Interviewer: The binder covers a largely hydrophobic surface of helices, strands and loops, dotted with charges, on the coenzyme Q-binding protein COQ10 START domain-containing protein.

The target is: MPQFSSTRRVQHSADAMFALVADVERYPEFVPLCEALTVRSRREKAGRTLMIADMTVGYKAIRETFTSQVILKPSEREIDVSYVDGPFKYLSNVWRFADCGDGCCDVHFHIDYEFKSRMLGALMGAMFDRAFRKFSQAFEERADALHGTMARPAAGA

The starting minibinder, with three helices, is: GDDDEEFKELKKALFNLMLLAAFVVAMSGGKNKKKTEKKLEKLFDKLLKKDPKSIKDIEKFLKELKEIIAEIKNQ

Modelled complex:
């Protein structure tokens, strides 16, 4: 029961979308309420990258920092994210990017989770579906901006 | 005790759920966006003013939050 899957077709290549989602330190530039993301450690093994990241999300004077484990799998065009704290017994999500030809791809998003409290489960599930649709939209809009921005000299960064 | 750990976990879950709702509303373009934002803002202000000290305090905030989430779901 506690899982959610979604697919969104975007007009950007699988490699471009993989790189965008993988560049987690830039999330504060465009992800609403994301105020900081710090990669605590980064290790490479067998063509994969393991990151430990702290993401700070805030609204008004309320701030929460989450620690996640991120595994970048470029050959599979897949990104695995596990959250290590919060209201969950576990929460893991998987991004997959599949070419659909002509510079487009299907962005697959999947979440498996189990809440510590059954009271919160339905409320959190209802929000995850909506949050993913909005989150995917933010990445597509960012890709549009960077594609035009990257056509100008990157020195503007 | 065990009740203290349950309280701490529920309080963190409440904060996380409120932040998730704020994210969803911030990304919304619906006609009721401003109304829902105001309700959520007032709930955040109440939380900052009245730090919950018990599971019953948490349940009161969750009751109000459920109504806001229902509005989000109907958008």
């Amino acid at each position: 029961m506690p899982q959610f899957s979604s697919t969104r077709r975007v007009q950007h290549s699988a490699d471009a979308m993989f790189a965008l989602v993988a560049d987690v330190e830039r999330y504060p530039e465009f992800v609403p309420l994301c105020e900081a993301l710090t990669v605590r450690s980064r290790r490479e093994k067998a063509g994969r990258t393991l990151m430990i990241a702290d993401m700070t999300v805030g609204y008004k004077a309320i701030r929460e920092t989450f620690t996640s484990q991120v595994i970048l799998k470029p050959s599979e065009r897949e990104i695995d994210v596990s959250y290590v704290d919060g209201p969950f017994k576990y929460l893991s999500n998987v991004w997959r990017f599949a070419d659909c030809g002509d510079g487009c791809c299907d962005v697959h998003f999947h979440i498996d989770y189990e809440f510590k409290s059954r009271m919160l489960g339905a409320l959190m599930g209802a929000m995850f579906d909506r949050a993913f649709r909005k989150f995917s939209q933010a990445f597509e809009e960012r890709a549009d901006a960077l594609h035009g921005t990257m056509a100008r000299p990157a020195a503007g960064a | 005790g065990d009740d203290d750990e349950e309280f701490k976990e529920l309080k963190k879950a409440l904060f996380n759920l409120m932040l998730l709702a704020a994210f969803v509303v911030a990304m919304s373009g619906g006609k009721n966006k401003k109304k829902t934002e105001k309700k959520l803002e007032k709930l955040f202000d109440k939380l900052l003013k009245k730090d919950p000290k018990s599971i019953k305090d948490i349940e009161k905030f969750l009751k109000e939050l459920k109504e806001i989430i229902a509005e989000i779901k109907n958008q």

Designer: All structures and binding effects here are predictions; none of these binders has been made or tested.

Interviewer: What comes of F15R and N16Y in helix 1, with D51G in a loop?

Designer: The modelled interface improves, making this the template, the design that further edits build on. Phe15 only grazes the target, whereas Arg15 forms a salt bridge to its Glu64 and a hydrogen bond to its Arg63 backbone. Tyr16 adds target Phe88 to its neighbours. Either could help; position 51 makes no steady contact.

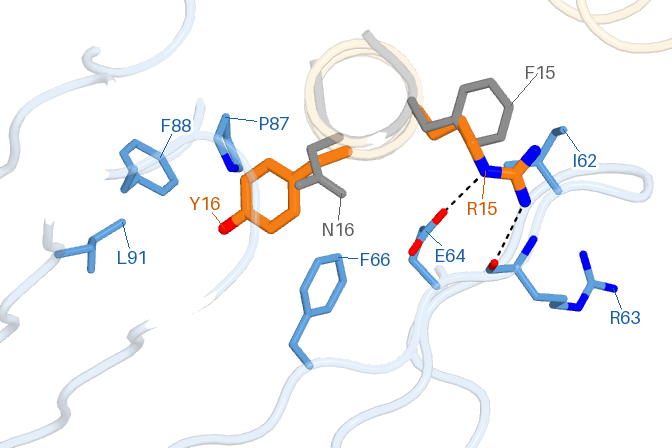
N16Y and F15R near target Arg63, Glu64 and Phe88, with old side chains gray, new ones orange and target residues blue. The close-ups each come from a single predicted structure, whose polar contacts are dashed; the discussion ignores those that don't recur across predictions.

Interviewer: And K63R in helix 3, with I72V in the following loop?

Designer: Predicted affinity is about level, so the template stays. Arg63 leans on target Leu123, while Val72 keeps only the backbone hydrogen bond to target Arg130.

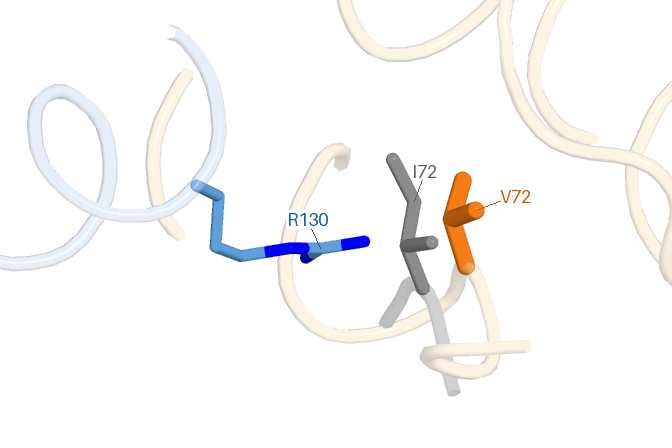
I72V beside target Arg130.

Interviewer: F23I in helix 1 and F44H in helix 2?

Designer: Predicted affinity rises, and both carry forward. His44 keeps phenylalanine's contacts with target Tyr59, Lys60 and Ile62, and its polar ring adds a hydrogen bond to the Ala61 backbone, a plausible gain. Ile23 trades target Pro32, Lys134 and Phe135 for Leu33.

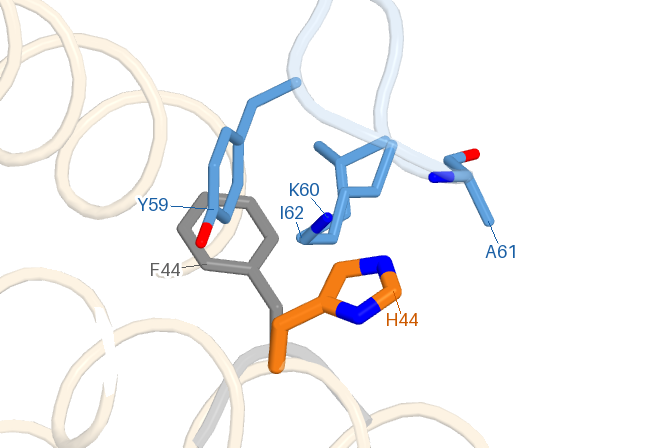
F44H among target Tyr59, Lys60, Ala61 and Ile62.

Interviewer: What about Y16W, L19W and I72D?

Designer: The calculation strongly disfavors them. Asp72 pairs with target Arg130, but Trp19 in helix 1 loses most of leucine's contacts along the target strands, and the binder moves. The indole may be too bulky there.

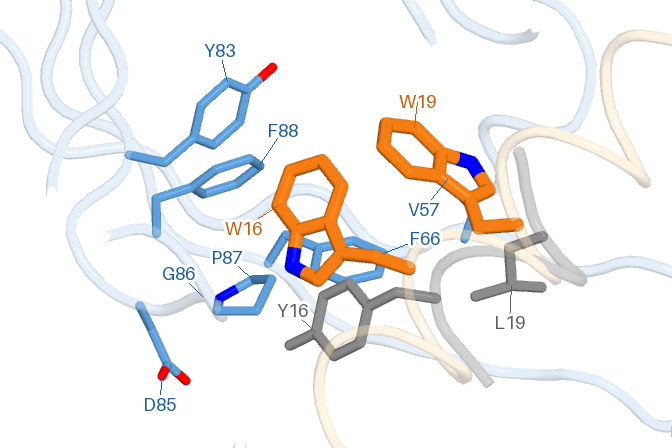
Y16W and L19W near target Val57, Phe66 and Tyr83.

Interviewer: M27S in helix 1, with L40T in helix 2?

Designer: Predicted affinity falls sharply. Ser27 loses methionine's reach to target Pro32 and Ala138, and Thr40 leaves target Tyr59. Short polar side chains probably cover these hydrophobic spots poorly.

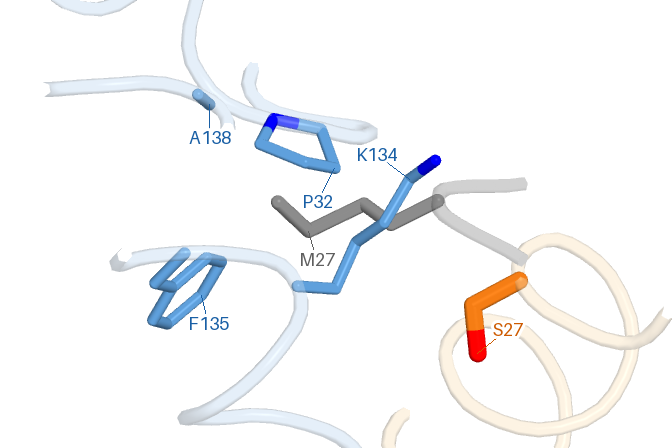
M27S near target Pro32, Lys134 and Ala138.

Interviewer: And M27W, with L47P in helix 2?

Designer: The modelled interface deteriorates greatly. Trp27 gains target Val31, Ala131 and Phe135 but loses Ala138. Leu47 hardly meets the target, yet proline could disrupt its helix, so tryptophan may not be responsible.

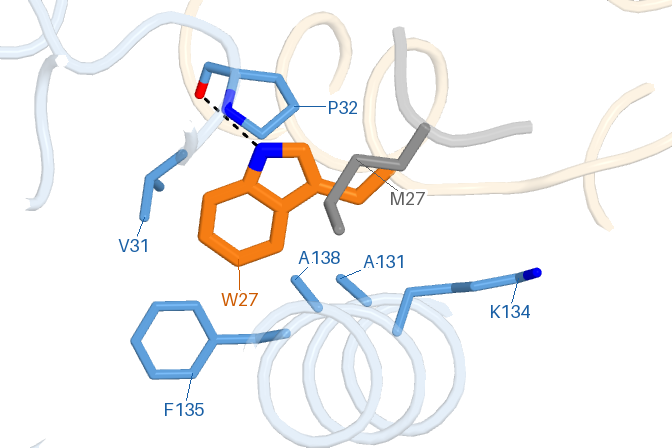
M27W near target Val31, Pro32 and Phe135.

Interviewer: A13L and A22L, both in helix 1?

Designer: That pair is computed to be highly unfavorable. Leu13 exchanges target Pro87 for Ser117, Leu22 adds target Ile62, and the binder shifts. The small alanines may let the helix sit close.

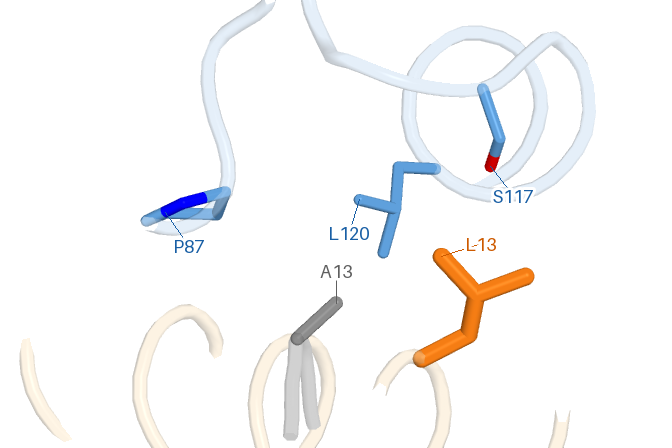
A13L near target Pro87, Ser117 and Leu120.

Interviewer: How about L19M, with I55V in helix 3?

Designer: Predicted affinity falls steeply. In an altered pose, Met19 swaps target Gly58 and Tyr59 for Arg63 and Phe66, while the shorter Val55 loses target Met119. Either conservative edit could spoil the fit.

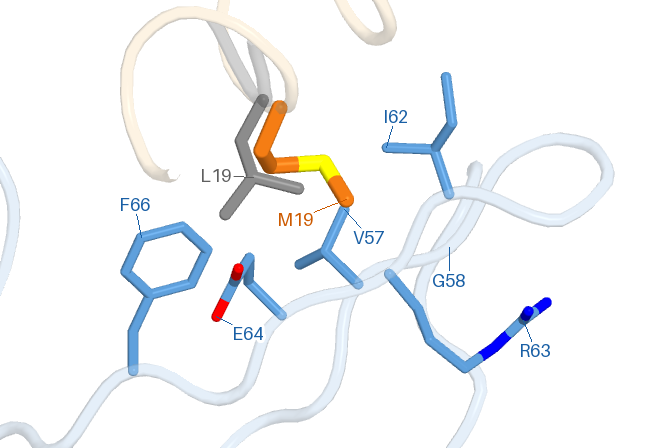
L19M near target Val57, Ile62 and Phe66, with the old binder laid onto the new pose.

Interviewer: V24G and M27L in helix 1?

Designer: The calculation favors this variant, which becomes the template. Leu27 retains target Pro32, Lys134 and Ala138 and adds Phe135. Gly24 largely gives up valine's contacts with target Arg130 and Ala131, perhaps letting the helix settle, as binder Leu19 now also reaches target Arg63 and Phe66.

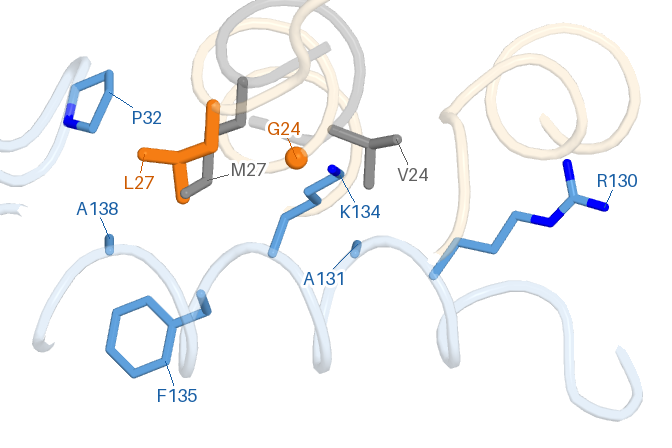
M27L and V24G near target Pro32, Ala131 and Phe135.

Interviewer: What of L19I, with E59K and A70D in helix 3?

Designer: They are strongly disfavored by the calculation. Ile19, branching nearer the backbone, loses target Gly58, Tyr59, Arg63 and Phe66. Asp70 drops alanine's backbone hydrogen bond to target Arg130. Lys59 still touches target Met119.

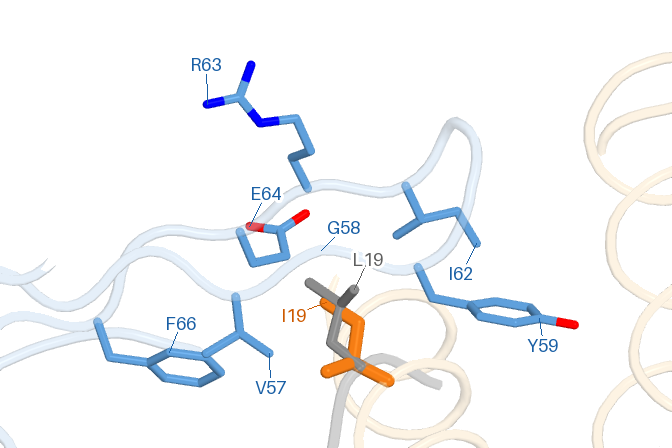
L19I near target Val57, Ile62 and Glu64.

Interviewer: And just L19I and A70D?

Designer: Predicted affinity falls below the template's, though less severely. Both positions lose the same contacts as before. The milder result suggests that the E59K charge reversal adds its own cost.

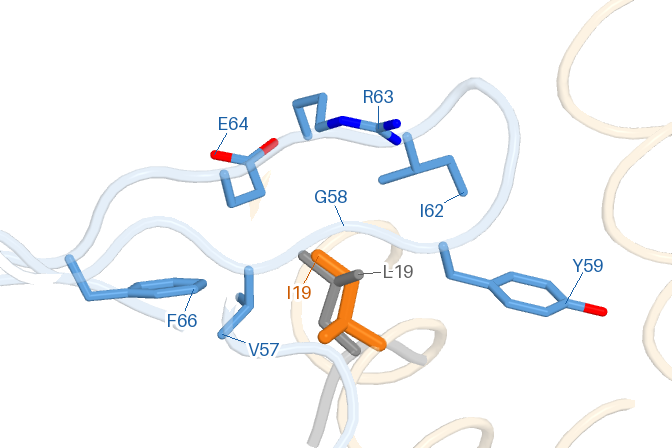
L19I near target Tyr59, Ile62 and Phe66.

Interviewer: L19E, with S28G in a loop and L48S in helix 2?

Designer: The modelled interface deteriorates badly. Glu19 loses target Gly58, Tyr59 and Ile62, Ser48 leaves target Ala61, and Gly28 gives up a marginal contact. The binder moves, and a carboxylate near target Glu64 is probably repelled.

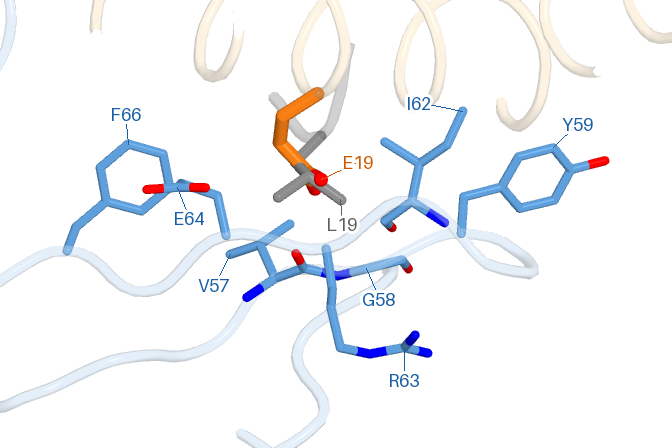
L19E near target Val57, Glu64 and Phe66.

Interviewer: L20G in helix 1 and E41L in helix 2?

Designer: The pair is computed to be roughly neutral, leaving the template unchanged. Gly20 largely abandons target Phe66, Phe88 and Phe128, and Leu41 trades a salt bridge to target Lys60 for contact with Ile62. In the shifted pose, binder Leu17 meets target Leu120 and Leu123, which may compensate.

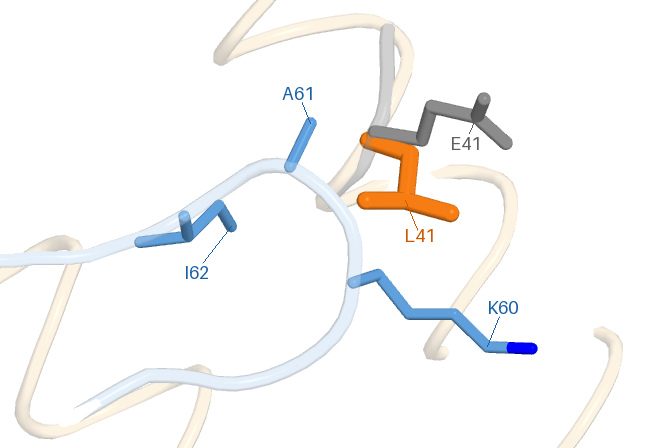
E41L near target Lys60 and Ile62, with the old binder overlaid on the new pose.

Interviewer: What does L10A in helix 1 do with E59D?

Designer: Predicted affinity falls. Both shortened side chains lose target Met119, and Ala10 also loses target Leu120. The binder shifts, suggesting that this patch helps position it.

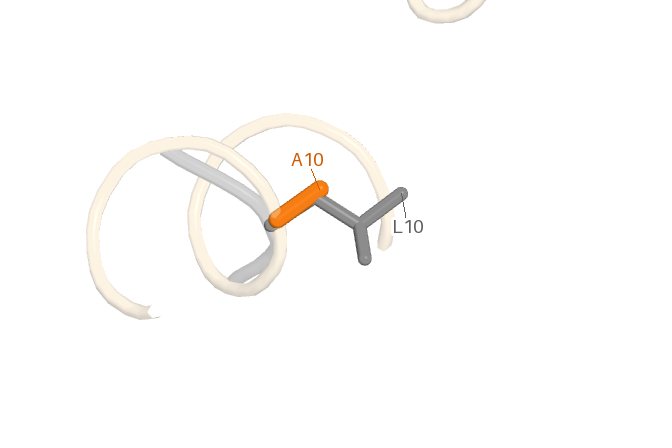
L10A, with the old binder laid onto the new pose and no target residue close enough to draw.

Interviewer: L47F, with N74A in the terminal loop?

Designer: The calculation disfavors them heavily. Phe47 finds no steady partner, Ala74 loses target Arg130, and the pose changes. These small local losses don't readily explain so large an effect.

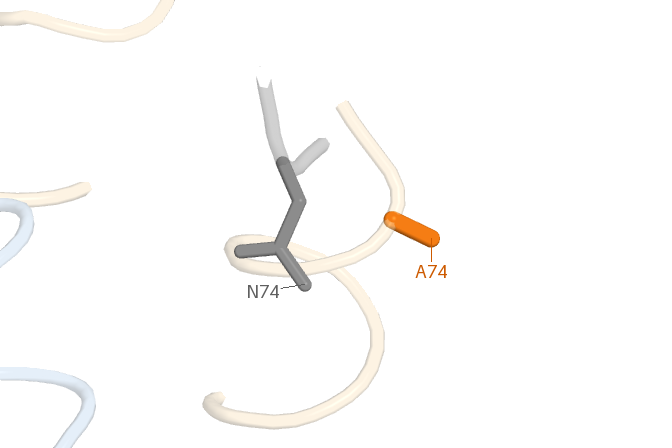
N74A, with the old binder overlaid on the new pose and no target residue within drawing range.

Interviewer: And L40I, with L65W in helix 3?

Designer: There is a large fall in predicted affinity. Ile40 loses target Tyr59 as the binder moves. Position 65 has little target contact before or after, so tryptophan might instead disturb the binder's own packing.

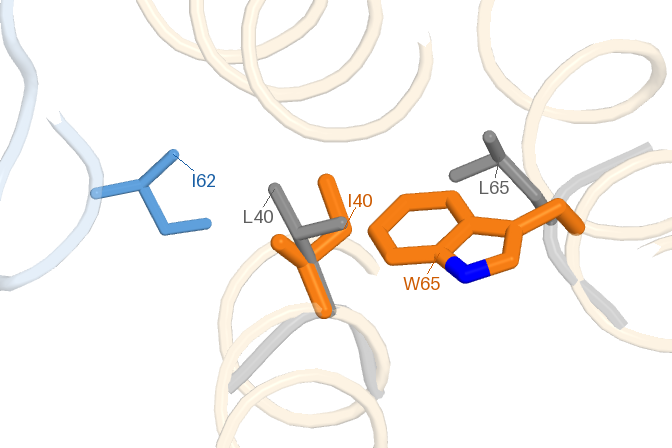
L40I and L65W with target Ile62, the old binder laid onto the new pose.

Interviewer: H44K, with K66M in helix 3?

Designer: This variant is computed to be very unfavorable. Lys44 keeps only target Ile62, and the pose shifts. Hydrogen bonds to the target backbone vanish, from His44 to Ala61 and from Lys66 to Leu123, plausibly removing anchors.

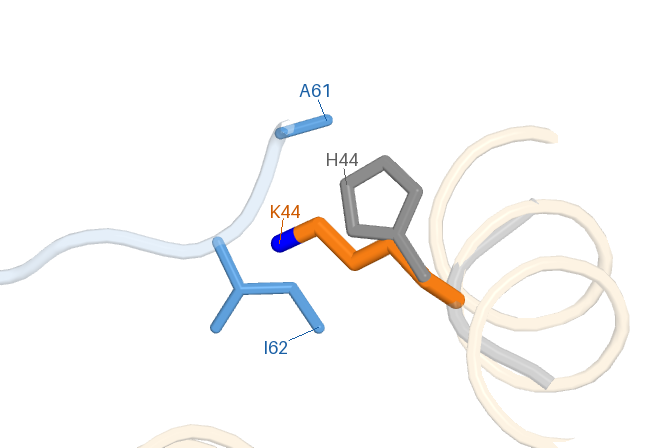
H44K near target Ala61 and Ile62, with the old binder overlaid on the new pose.

Interviewer: What about I58K in helix 3, with I72V?

Designer: The modelled interface deteriorates sharply. The binder shifts, and Val72 leaves target Arg130 and Lys134 for Met127. Since I72V is tolerated alongside K63R in an earlier template, suspicion falls on Lys58, which has no steady target contact and might unsettle the helical bundle.

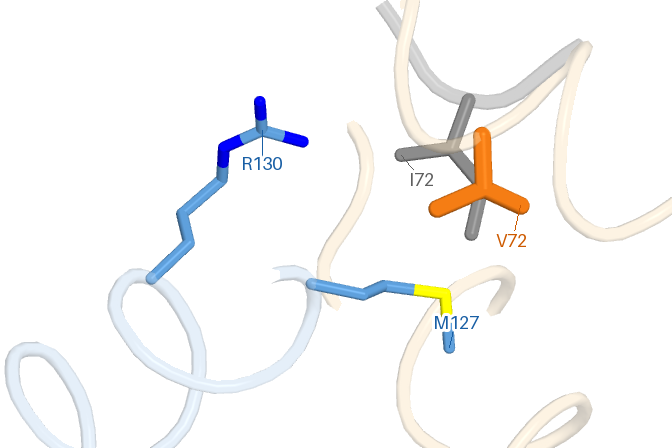
I72V near target Met127 and Arg130, with the old binder laid onto the new pose.

Interviewer: L10M and L40Q?

Designer: Predicted affinity falls a long way. Met10 loses target Met119 and Leu120, and Gln40 moves from target Tyr59 to Ile62 in a changed pose. Leucine's shape may matter at both sites.

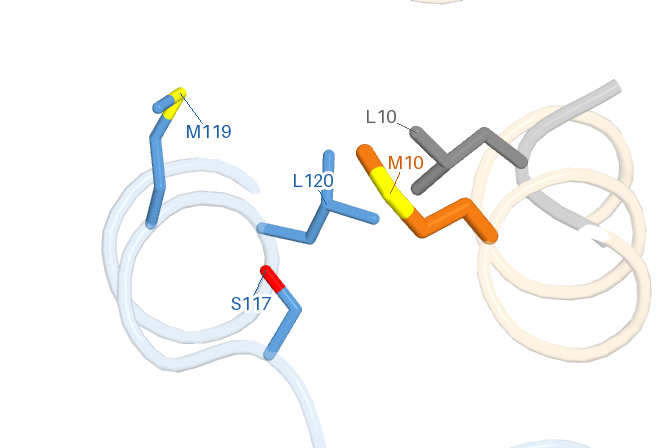
L10M near target Ser117, Met119 and Leu120.

Interviewer: Which design comes out best overall?

Designer: The template carrying F15R, N16Y, F23I, V24G, M27L, F44H and D51G. Its modelled interface is confident and far better than the starting one.

Its sequence is: GDDDEEFKELKKALRYLMLLAAIGVALSGGKNKKKTEKKLEKLHDKLLKKGPKSIKDIEKFLKELKEIIAEIKNQ

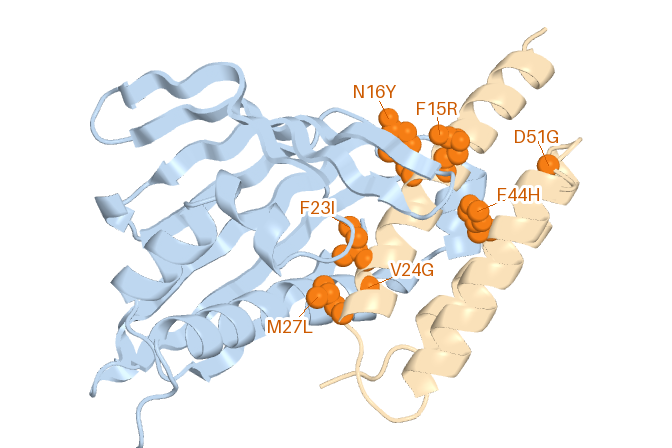
The final complex, with the target pale blue, the binder pale orange and side chains that differ from the start as orange spheres.

Interviewer: So what does this target want from a binder?

Designer: The edits come in groups, so individual preferences are inferences. The predictions favor leucines at binder position 19 against the target strands, 27 by target Pro32 and Phe135, 10 by target Met119 and Leu120, and 40 by target Tyr59. They also favor Tyr16 against target Phe66 and Pro87, isoleucine at 23, and small residues at 13, 22 and 24.

Around that hydrophobic centre, they favor polar groups with specific partners: binder Arg15 with target Glu64, and binder His44 and Lys66 with the target backbone. They argue against replacing Leu19, even conservatively, putting short polar residues at 27 and 40, or introducing proline or charge at hydrophobic positions within the binder's helices.